A helical minibinder against a carboxyltransferase domain

The target, a carboxyltransferase domain-containing protein from Pseudomonadota: MTNPRSDVQWEALAEDAWLLRFGDTIDMAVNARVHDAATLLQALLPEVECVPAYASLLLRFDPMHWLDDRGTFDGHRLRSAIEAALRSAPAHRAAPREMTLPVCYDGADLHEVAAHTQLTTGEVIARHAAATYRVAMLGFAPGFPYLLGLDPALAMPRRSQPRLSVPAGSVAIGGSQTGIYPQALPGGWQLIGRTPVCLFDLAAASPSLLQPGDQVRFRAIDEHEYQQLAASTGRSA

The starting binder, 81 residues long: MKKEEIEELIELVAEFIKKLNINSNKDVFEEFLKKLIKLIKKADSKKAKKFYRQYFDIMFLAALDNYGELKDPLVDYISEV

Predicted complex (target, then binder):
Amino acid sequence: MTNPRSDVQWEALAEDAWLLRFGDTIDMAVNARVHDAATLLQALLPEVECVPAYASLLLRFDPMHWLDDRGTFDGHRLRSAIEAALRSAPAHRAAPREMTLPVCYDGADLHEVAAHTQLTTGEVIARHAAATYRVAMLGFAPGFPYLLGLDPALAMPRRSQPRLSVPAGSVAIGGSQTGIYPQALPGGWQLIGRTPVCLFDLAAASPSLLQPGDQVRFRAIDEHEYQQLAASTGRSA
Amino acid sequence: MKKEEIEELIELVAEFIKKLNINSNKDVFEEFLKKLIKLIKKADSKKAKKFYRQYFDIMFLAALDNYGELKDPLVDYISEV
């Protein structure tokens, strides 16, 4: 009988970095396993740094913490510790943090998305906001969340003419993904809305608002509420 | 970590995106990873180096997912940081 943890593929990428592969497809269940593993290792082996991706987990460690009696790196000792941690079944797993982000769905490409998907703009908004998303990883730009969970009916090709500058806070669809631009950046995703929430703030205790493993929902708001929330954020910043 | 260090990274990301929009291929990704390595090596504080290194790790994994391999062996990039 195969232990679920025993089907993880291991690769040494460097003397201080190992890659664990949990699958060869990008899906919610595989990604949940990545985040569960990262949570266990952070709790039980905090000296191992975890970098989660869609279906893999990069482990960085200091080989000097894992020496044998002769002062040589003992990879077998480290691997055994990791395997033991991953086999641990805490009596209670912590639920993922849940975040609700307000979105004003007035993006410049909203009508194009509706036309391409053969939905009304109201249906596009309803489907986008109804899903529960998971932050698979942070990347692309500081604080940018790669979200899993977009309704396949909302999938969109990138724009043929990318914008030179997409405003910070823009909520967009590109391919089978949705996300939020934390800064003004060039981009070709279809803009469906904007959030007044700041996703990256150096002054905050944690500069990135979202973290890998977080669950995210979007709440549709009108222009009036957007302006009220934006005014509150601007004062604090 | 300083505002200037984040701004330098954002400028590099914007350049990368512009190049990807013109010619989406692994050469553009590899050039970007090499520039991140230079940024890590020149950073003055441990906090800035750690931040850039974590960002590099994420973009390295993204490159691996998109292309499966790079012109230079992937291990050379991860070993540099």

The site had two neighboring parts. The binder's first helix lay along target loops bearing Phe140, Ala141, Pro142, Leu185 and Pro186. Its third and fourth helices covered strands carrying the target's Leu13, Val51 and Leu58, along with the charged Glu49 and Arg60.

All structures and outcomes here were computed, so any effect on binding is a prediction that has not been measured. Each variant was built on the incumbent, the best design up to that point, and compared with it.

The first variant, I17F + R53F + D57M + L64Q, was far inferior by the score. It produced no reliable pose, so there were no new contacts to read. In the starting binder, Ile17 had rested against the target's Phe140, Leu185 and Pro186, and Asp57 had formed a salt bridge with the target's Arg60. Crowding the first spot or breaking that pair could have hurt, but the four mutations could not be separated.

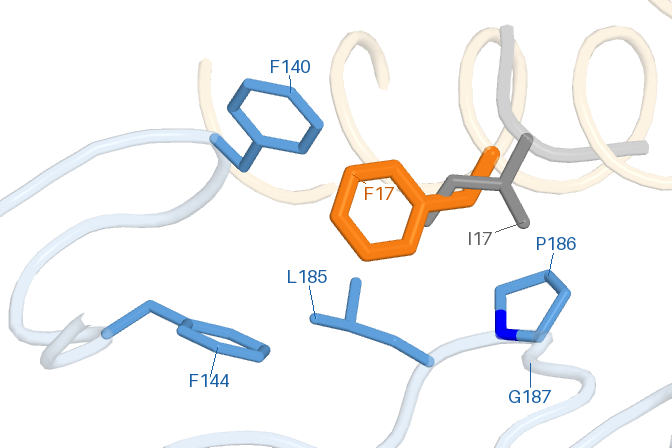
I17F beside the target's Phe140, Leu185 and Pro186, with the old side chain in gray, the new one in orange and target residues in blue. Here and below, any dashes link polar atoms that lie close in one sampled model; a bond that most other predictions lack is treated as absent in the text.

V81Q scored as inferior to the starting design. The binder's terminal valine had only grazed the target's Arg60, and glutamine found no lasting partner. Nearby, the binder's Ile78 lost its hold on the target's Leu13 and Arg60, suggesting that a polar last residue loosened this end of the interface.

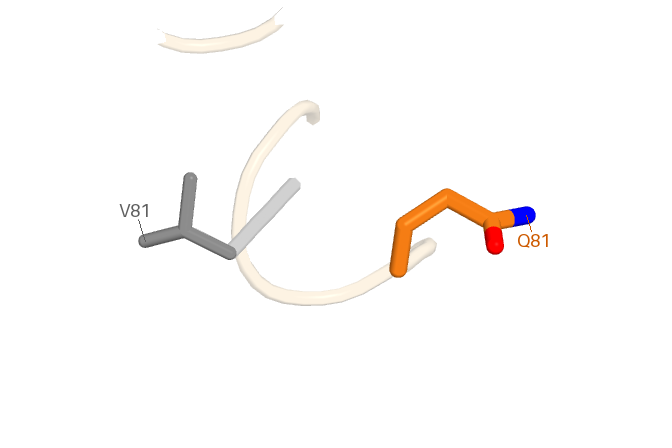
V81Q, with the old binder overlaid on the new pose and no target residue near enough to draw.

I6V + R53E + L64N + S79Q was also inferior. The binder's Val6 kept the target's Phe200 and Leu202 and added Pro142, but Glu53 no longer touched the target's Arg60. Asn64 made only a glancing contact and Gln79 nothing steady. The pose shifted, and the binder's Ile17, Ile58 and Ile78 each lost a nonpolar partner, which the new contacts elsewhere apparently did not repay.

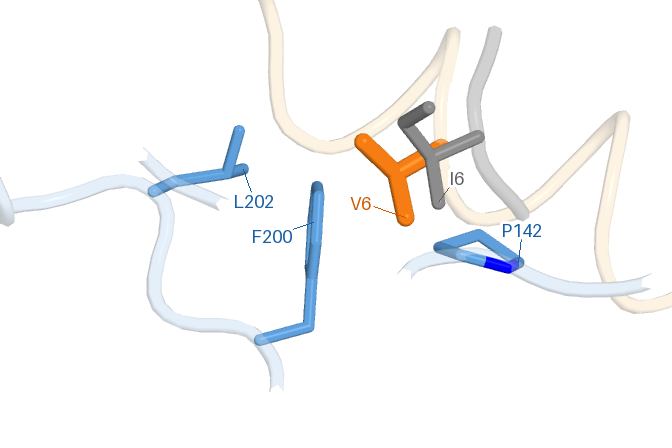
I6V with the target's Pro142, Phe200 and Leu202.

L64R left the score about level. Leucine had brushed the target's Leu19 and Arg21, whereas arginine reached Glu11 and formed a salt bridge. Charge pairs at the edge of an interface often gain little because water already satisfies both partners, which may have been the case here. The starting design remained the incumbent.

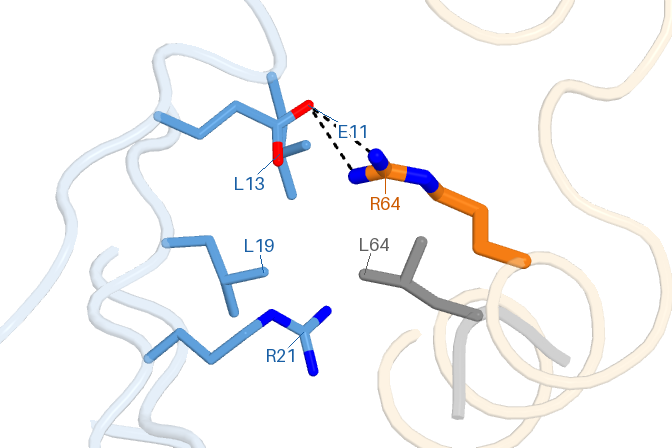
L64R among the target's Glu11, Leu13, Leu19 and Arg21.

A62M proved superior by the score and became the incumbent. Alanine, on the binder's third helix, had made no steady contact, while methionine reached the target's Met137 and Tyr146. Its long, flexible side chain suits sulfur-containing and aromatic neighbors, and it probably covered nonpolar surface that alanine had left open. As a lone mutation, it could take the credit.

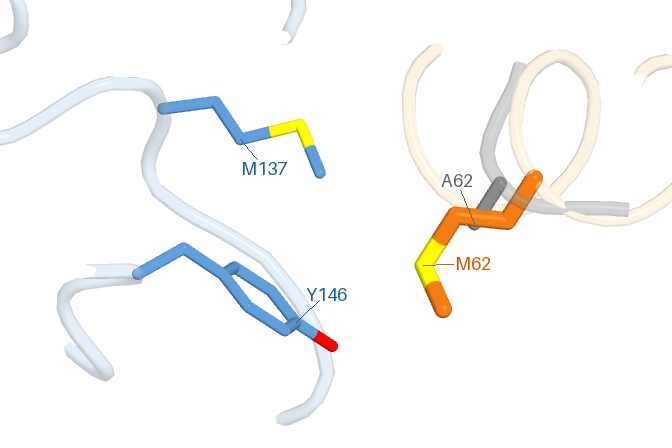
A62M next to the target's Met137 and Tyr146.

A14K + D65E was superior, and both mutations were carried forward. The binder's Lys14 lay against the target's Pro186, as alanine had. The larger change was at binder position 65, where aspartate had paired with the target's Arg21. Glutamate, one carbon longer, instead hydrogen-bonded to the backbone of the target's Tyr54, Ala55 and Ser56, and to the Ser56 side chain. A loop offering several donors is a natural seat for a carboxylate, so this was a plausible source of the gain, though neither mutation was tried alone.

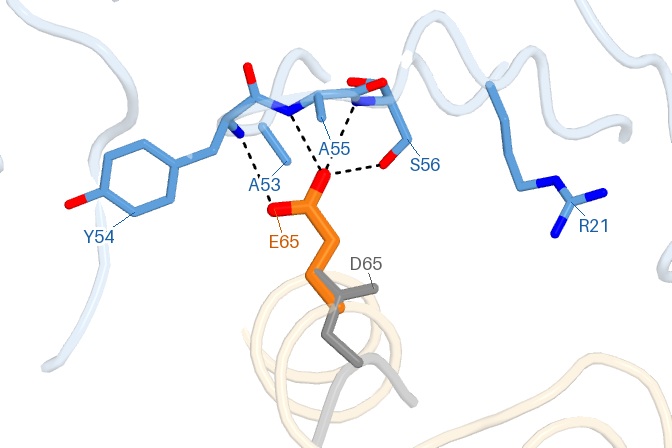
D65E with the target's Arg21 and the loop from Ala53 to Ser56.

With I17L + F51M, the score judged the design inferior. The binder's Leu17 touched the same target residues as isoleucine had: Phe140, Leu185 and Pro186. Met51, however, gave up the contact that phenylalanine had made with the target's Phe200. Losing the ring was the more visible cost, although leucine's different branching may also have fitted less well.

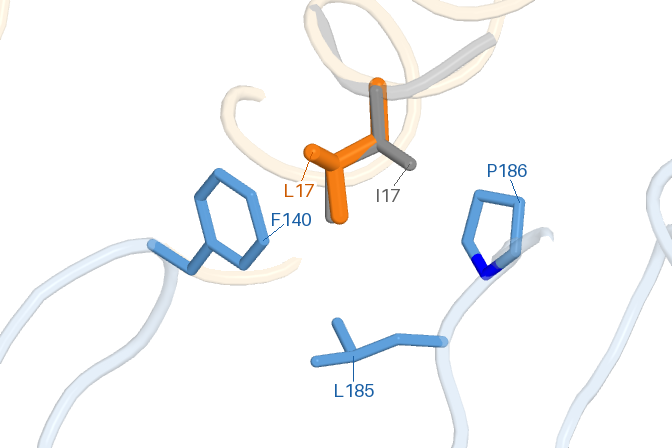
I17L against the target's Phe140, Leu185 and Pro186.

R53I + Y55I + I58M + E65L came out far inferior, and the pose moved. Three polar links disappeared together: the salt bridge from the binder's Arg53 to the target's Glu49, the hydrogen bond from its Tyr55 to the target's Phe140 backbone, and the bonds from its Glu65 to the target loop. The binder's Leu65 still leaned on the target's Tyr54, and Met58 settled against the target's Leu138 and Gly139. Nonpolar contact seemed a poor substitute where the target offered charges and backbone groups.

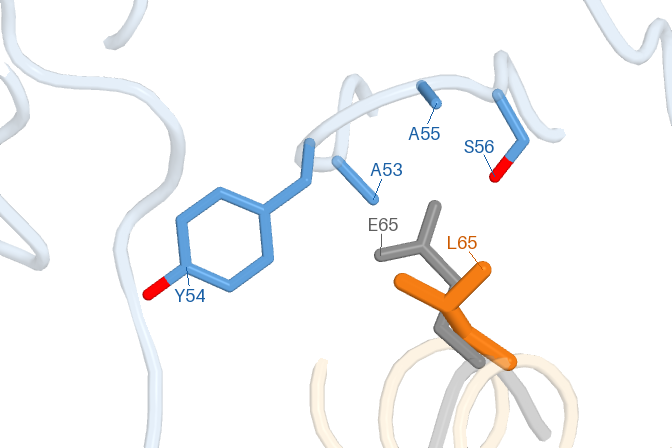
E65L beside the target's Ala53, Tyr54, Ala55 and Ser56.

K2R + V13L + L70M + I78S was far inferior as well. The binder adopted a different pose, with its Met70 against the target's Ile26 and Tyr54 instead of Glu11. Arg2, Leu13 and Ser78 of the binder had no steady partners. Leucine may have been too large for valine's place by the target's Ala141, and serine too small and polar to cover the target's Leu13 as isoleucine had.

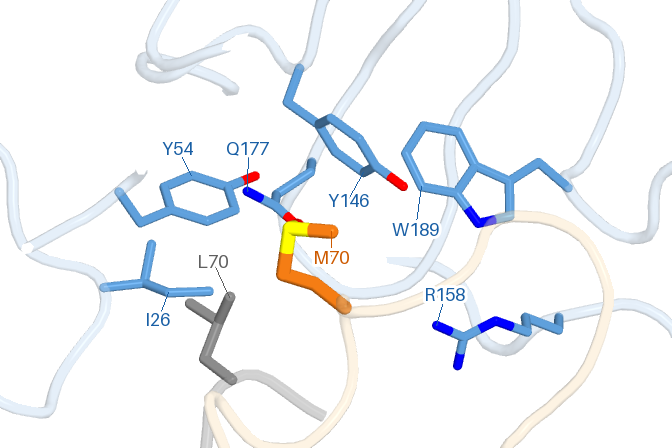
L70M, with the old binder overlaid on the new pose, near target residues including Ile26, Tyr54 and Tyr146.

V13S + N21M + Y55R + K71A was superior by the score and took over as incumbent. The binder's Ser13 kept valine's contact with the target's Ala141 and added a hydrogen bond to the Phe140 backbone. Tyr55 had bonded to that backbone before, and its replacement, Arg55, bonded to the backbone of the target's Ala141. The binder thus engaged two backbone positions in this loop.

Its Met21 also extended asparagine's contact with the target's Pro162 to Pro186 and Gly187, a surface suited to a nonpolar chain. Position 71 had no steady contact before or after. The first three mutations each offered a reason for the gain, but none was isolated.

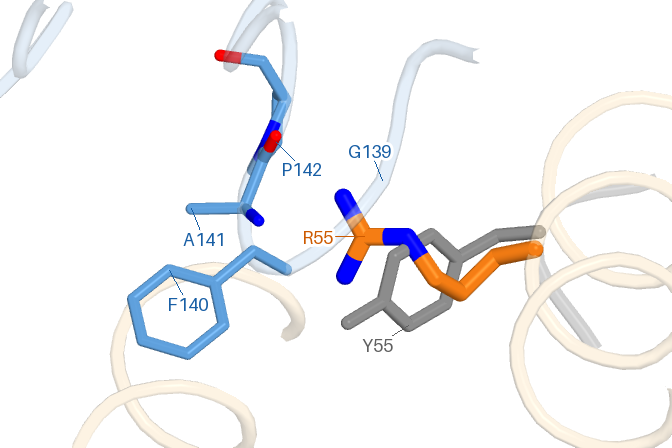
Y55R along the target's Gly139, Phe140, Ala141 and Pro142.

K2R + K50H made no real difference to the score and was not kept. Old and new side chains alike only skimmed the target, binder position 2 at Leu202 and position 50 at Glu49. Such marginal contacts presumably left little to gain or lose.

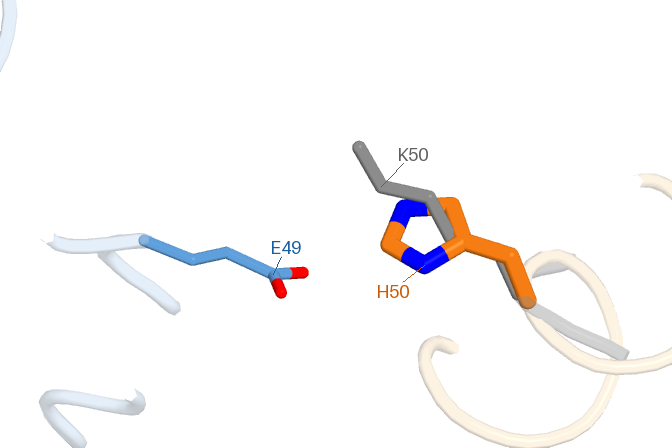
K50H near the target's Glu49.

The score rated K50Y + L61R far inferior. Both new side chains made hydrogen bonds, the binder's Tyr50 to the target's Glu49 and its Arg61 to the target's Ser56. But Leu61 had sat on a nonpolar patch formed by the target's Val51, Ala53 and Leu58, and arginine lost Val51, as did the binder's Ile58. Burying a charge there probably cost more than the hydrogen bonds returned.

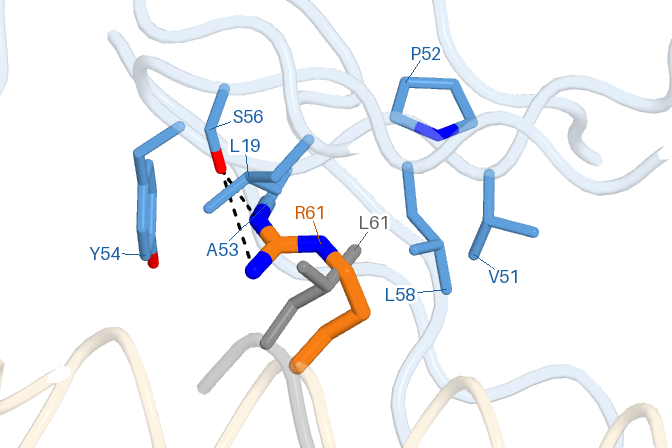
L61R among target residues including Val51, Ala53, Ser56 and Leu58.

R53E + R55K was far inferior to the incumbent. The binder's Arg53 had paired with the target's Glu49 despite lying near the positive Arg60. Glutamate held neither, although the binder's Lys50 picked up Glu49. Lys55 kept its positive charge but lost the hydrogen bond to the target's Ala141 backbone, hinting that arginine's reach and broad guanidinium group mattered beyond charge alone.

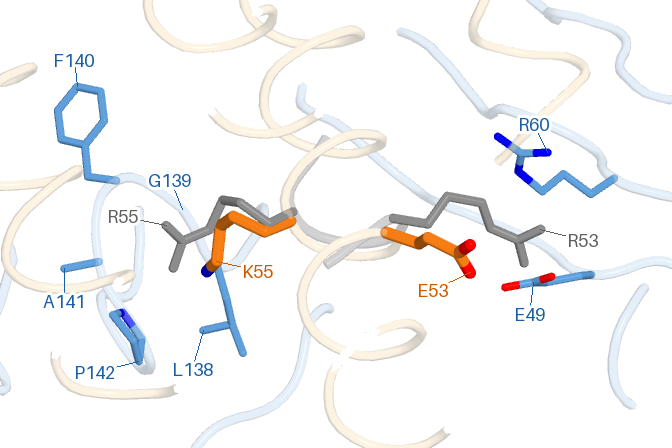
R55K and R53E with target residues including Glu49, Arg60, Phe140 and Ala141.

M1I + I10N + M62F + E65V scored as far inferior, despite some added contacts. The binder's Ile1 met the target's Leu202, and its Phe62 kept Met137 and Tyr146 while adding Gly139. Asn10 hydrogen-bonded to the target's Gln183 but let go of Pro142. Val65 could make none of glutamate's hydrogen bonds, and the binder's Ser13 lost its own. Both variants that put a nonpolar residue at position 65 fared badly, though each carried other mutations.

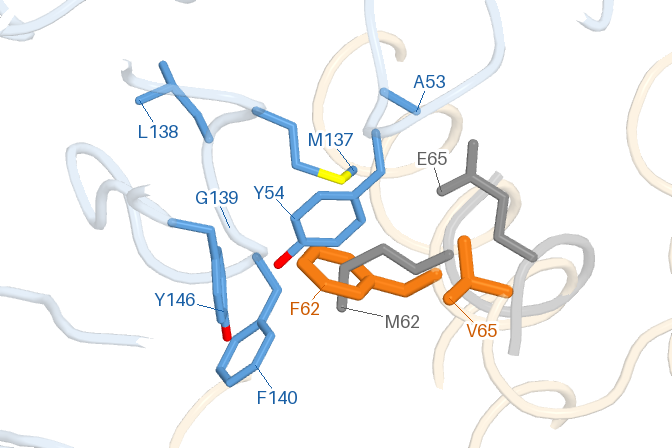
M62F and E65V with target residues including Ala53, Tyr54, Met137 and Tyr146.

L9K, on its own, was far inferior by the score. Leucine had rested on the target's Pro142, and lysine found no steady contact. The pose shifted and the damage spread along the binder's first helix: Ser13 lost its hydrogen bond, Ile17 lost the target's Phe140, and Met21 lost Pro186. That modest leucine contact seemed to help seat the whole helix.

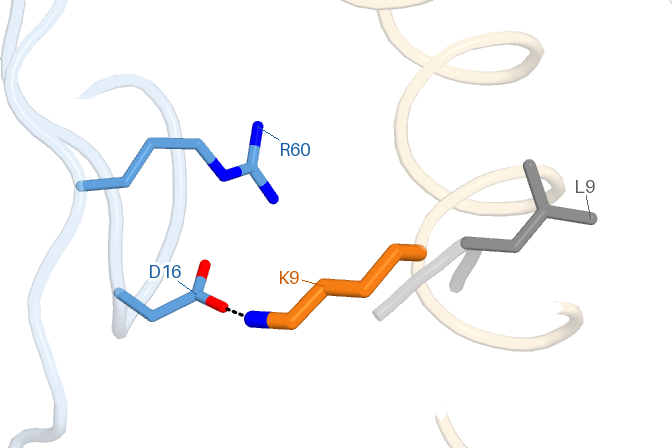
L9K, with the old binder overlaid on the new pose, and the target's Asp16 and Arg60.

S79N scored about even with the incumbent, which stayed in place. Serine had just reached the target's Ala14, and asparagine brushed Leu13 as well, while the binder's Val75 slipped off Leu13. Swapping small polar residues at this rim appeared to matter little.

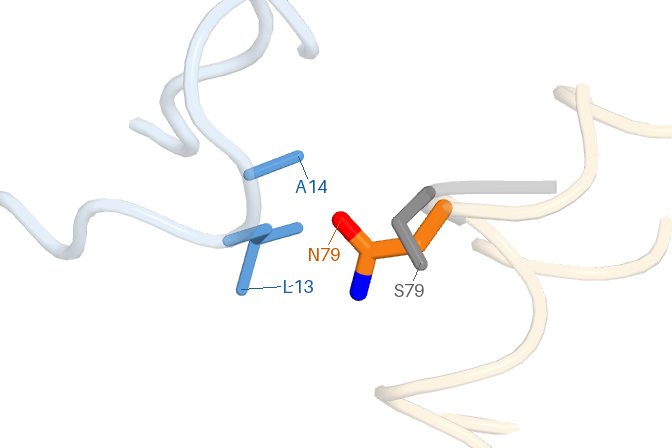
S79N near the target's Leu13 and Ala14.

The best design overall therefore carried V13S + A14K + N21M + Y55R + A62M + D65E + K71A. It was far superior to the start by the score, and its interface was predicted with confidence.

Its sequence: MKKEEIEELIELSKEFIKKLMINSNKDVFEEFLKKLIKLIKKADSKKAKKFYRQRFDIMFLMALENYGELADPLVDYISEV

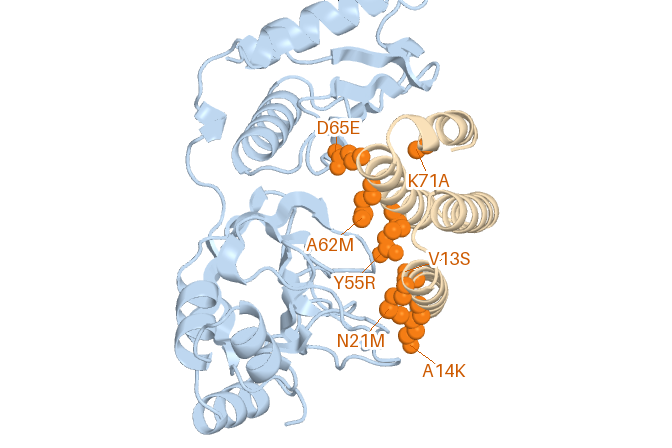
The final complex, with the target in pale blue, the binder in pale orange and side chains that differ from the start as orange spheres.

For this target, the predictions favor nonpolar contacts along both main helices. On the binder's first helix, Leu9 and Ile10 cover the target's Pro142, while Ile17 and Met21 flank Pro186. On the third, Phe51 supplies a ring near Pro142, Leu61 covers the patch around the target's Val51, and Met62 reaches Met137 and Tyr146. The binder's Ile78 closes over the target's Leu13. Single mutations give the firmest support to leucine at 9, methionine at 62 and valine at 81.

Where the target exposes backbone, the predictions favor polar side chains of the right length, though this evidence comes from combined mutations. Binder positions 13 and 55 suit serine and arginine, facing the target's Phe140 and Ala141, and position 65 suits glutamate, facing the Tyr54 to Ser56 loop. The binder's Arg53 and Asp57 complement the target's Glu49 and Arg60. The changes to avoid are putting a charge at 9 or, probably, 61, and trading these polar links for nonpolar bulk. An added salt bridge or hydrogen bond alone is no promise of stronger predicted binding.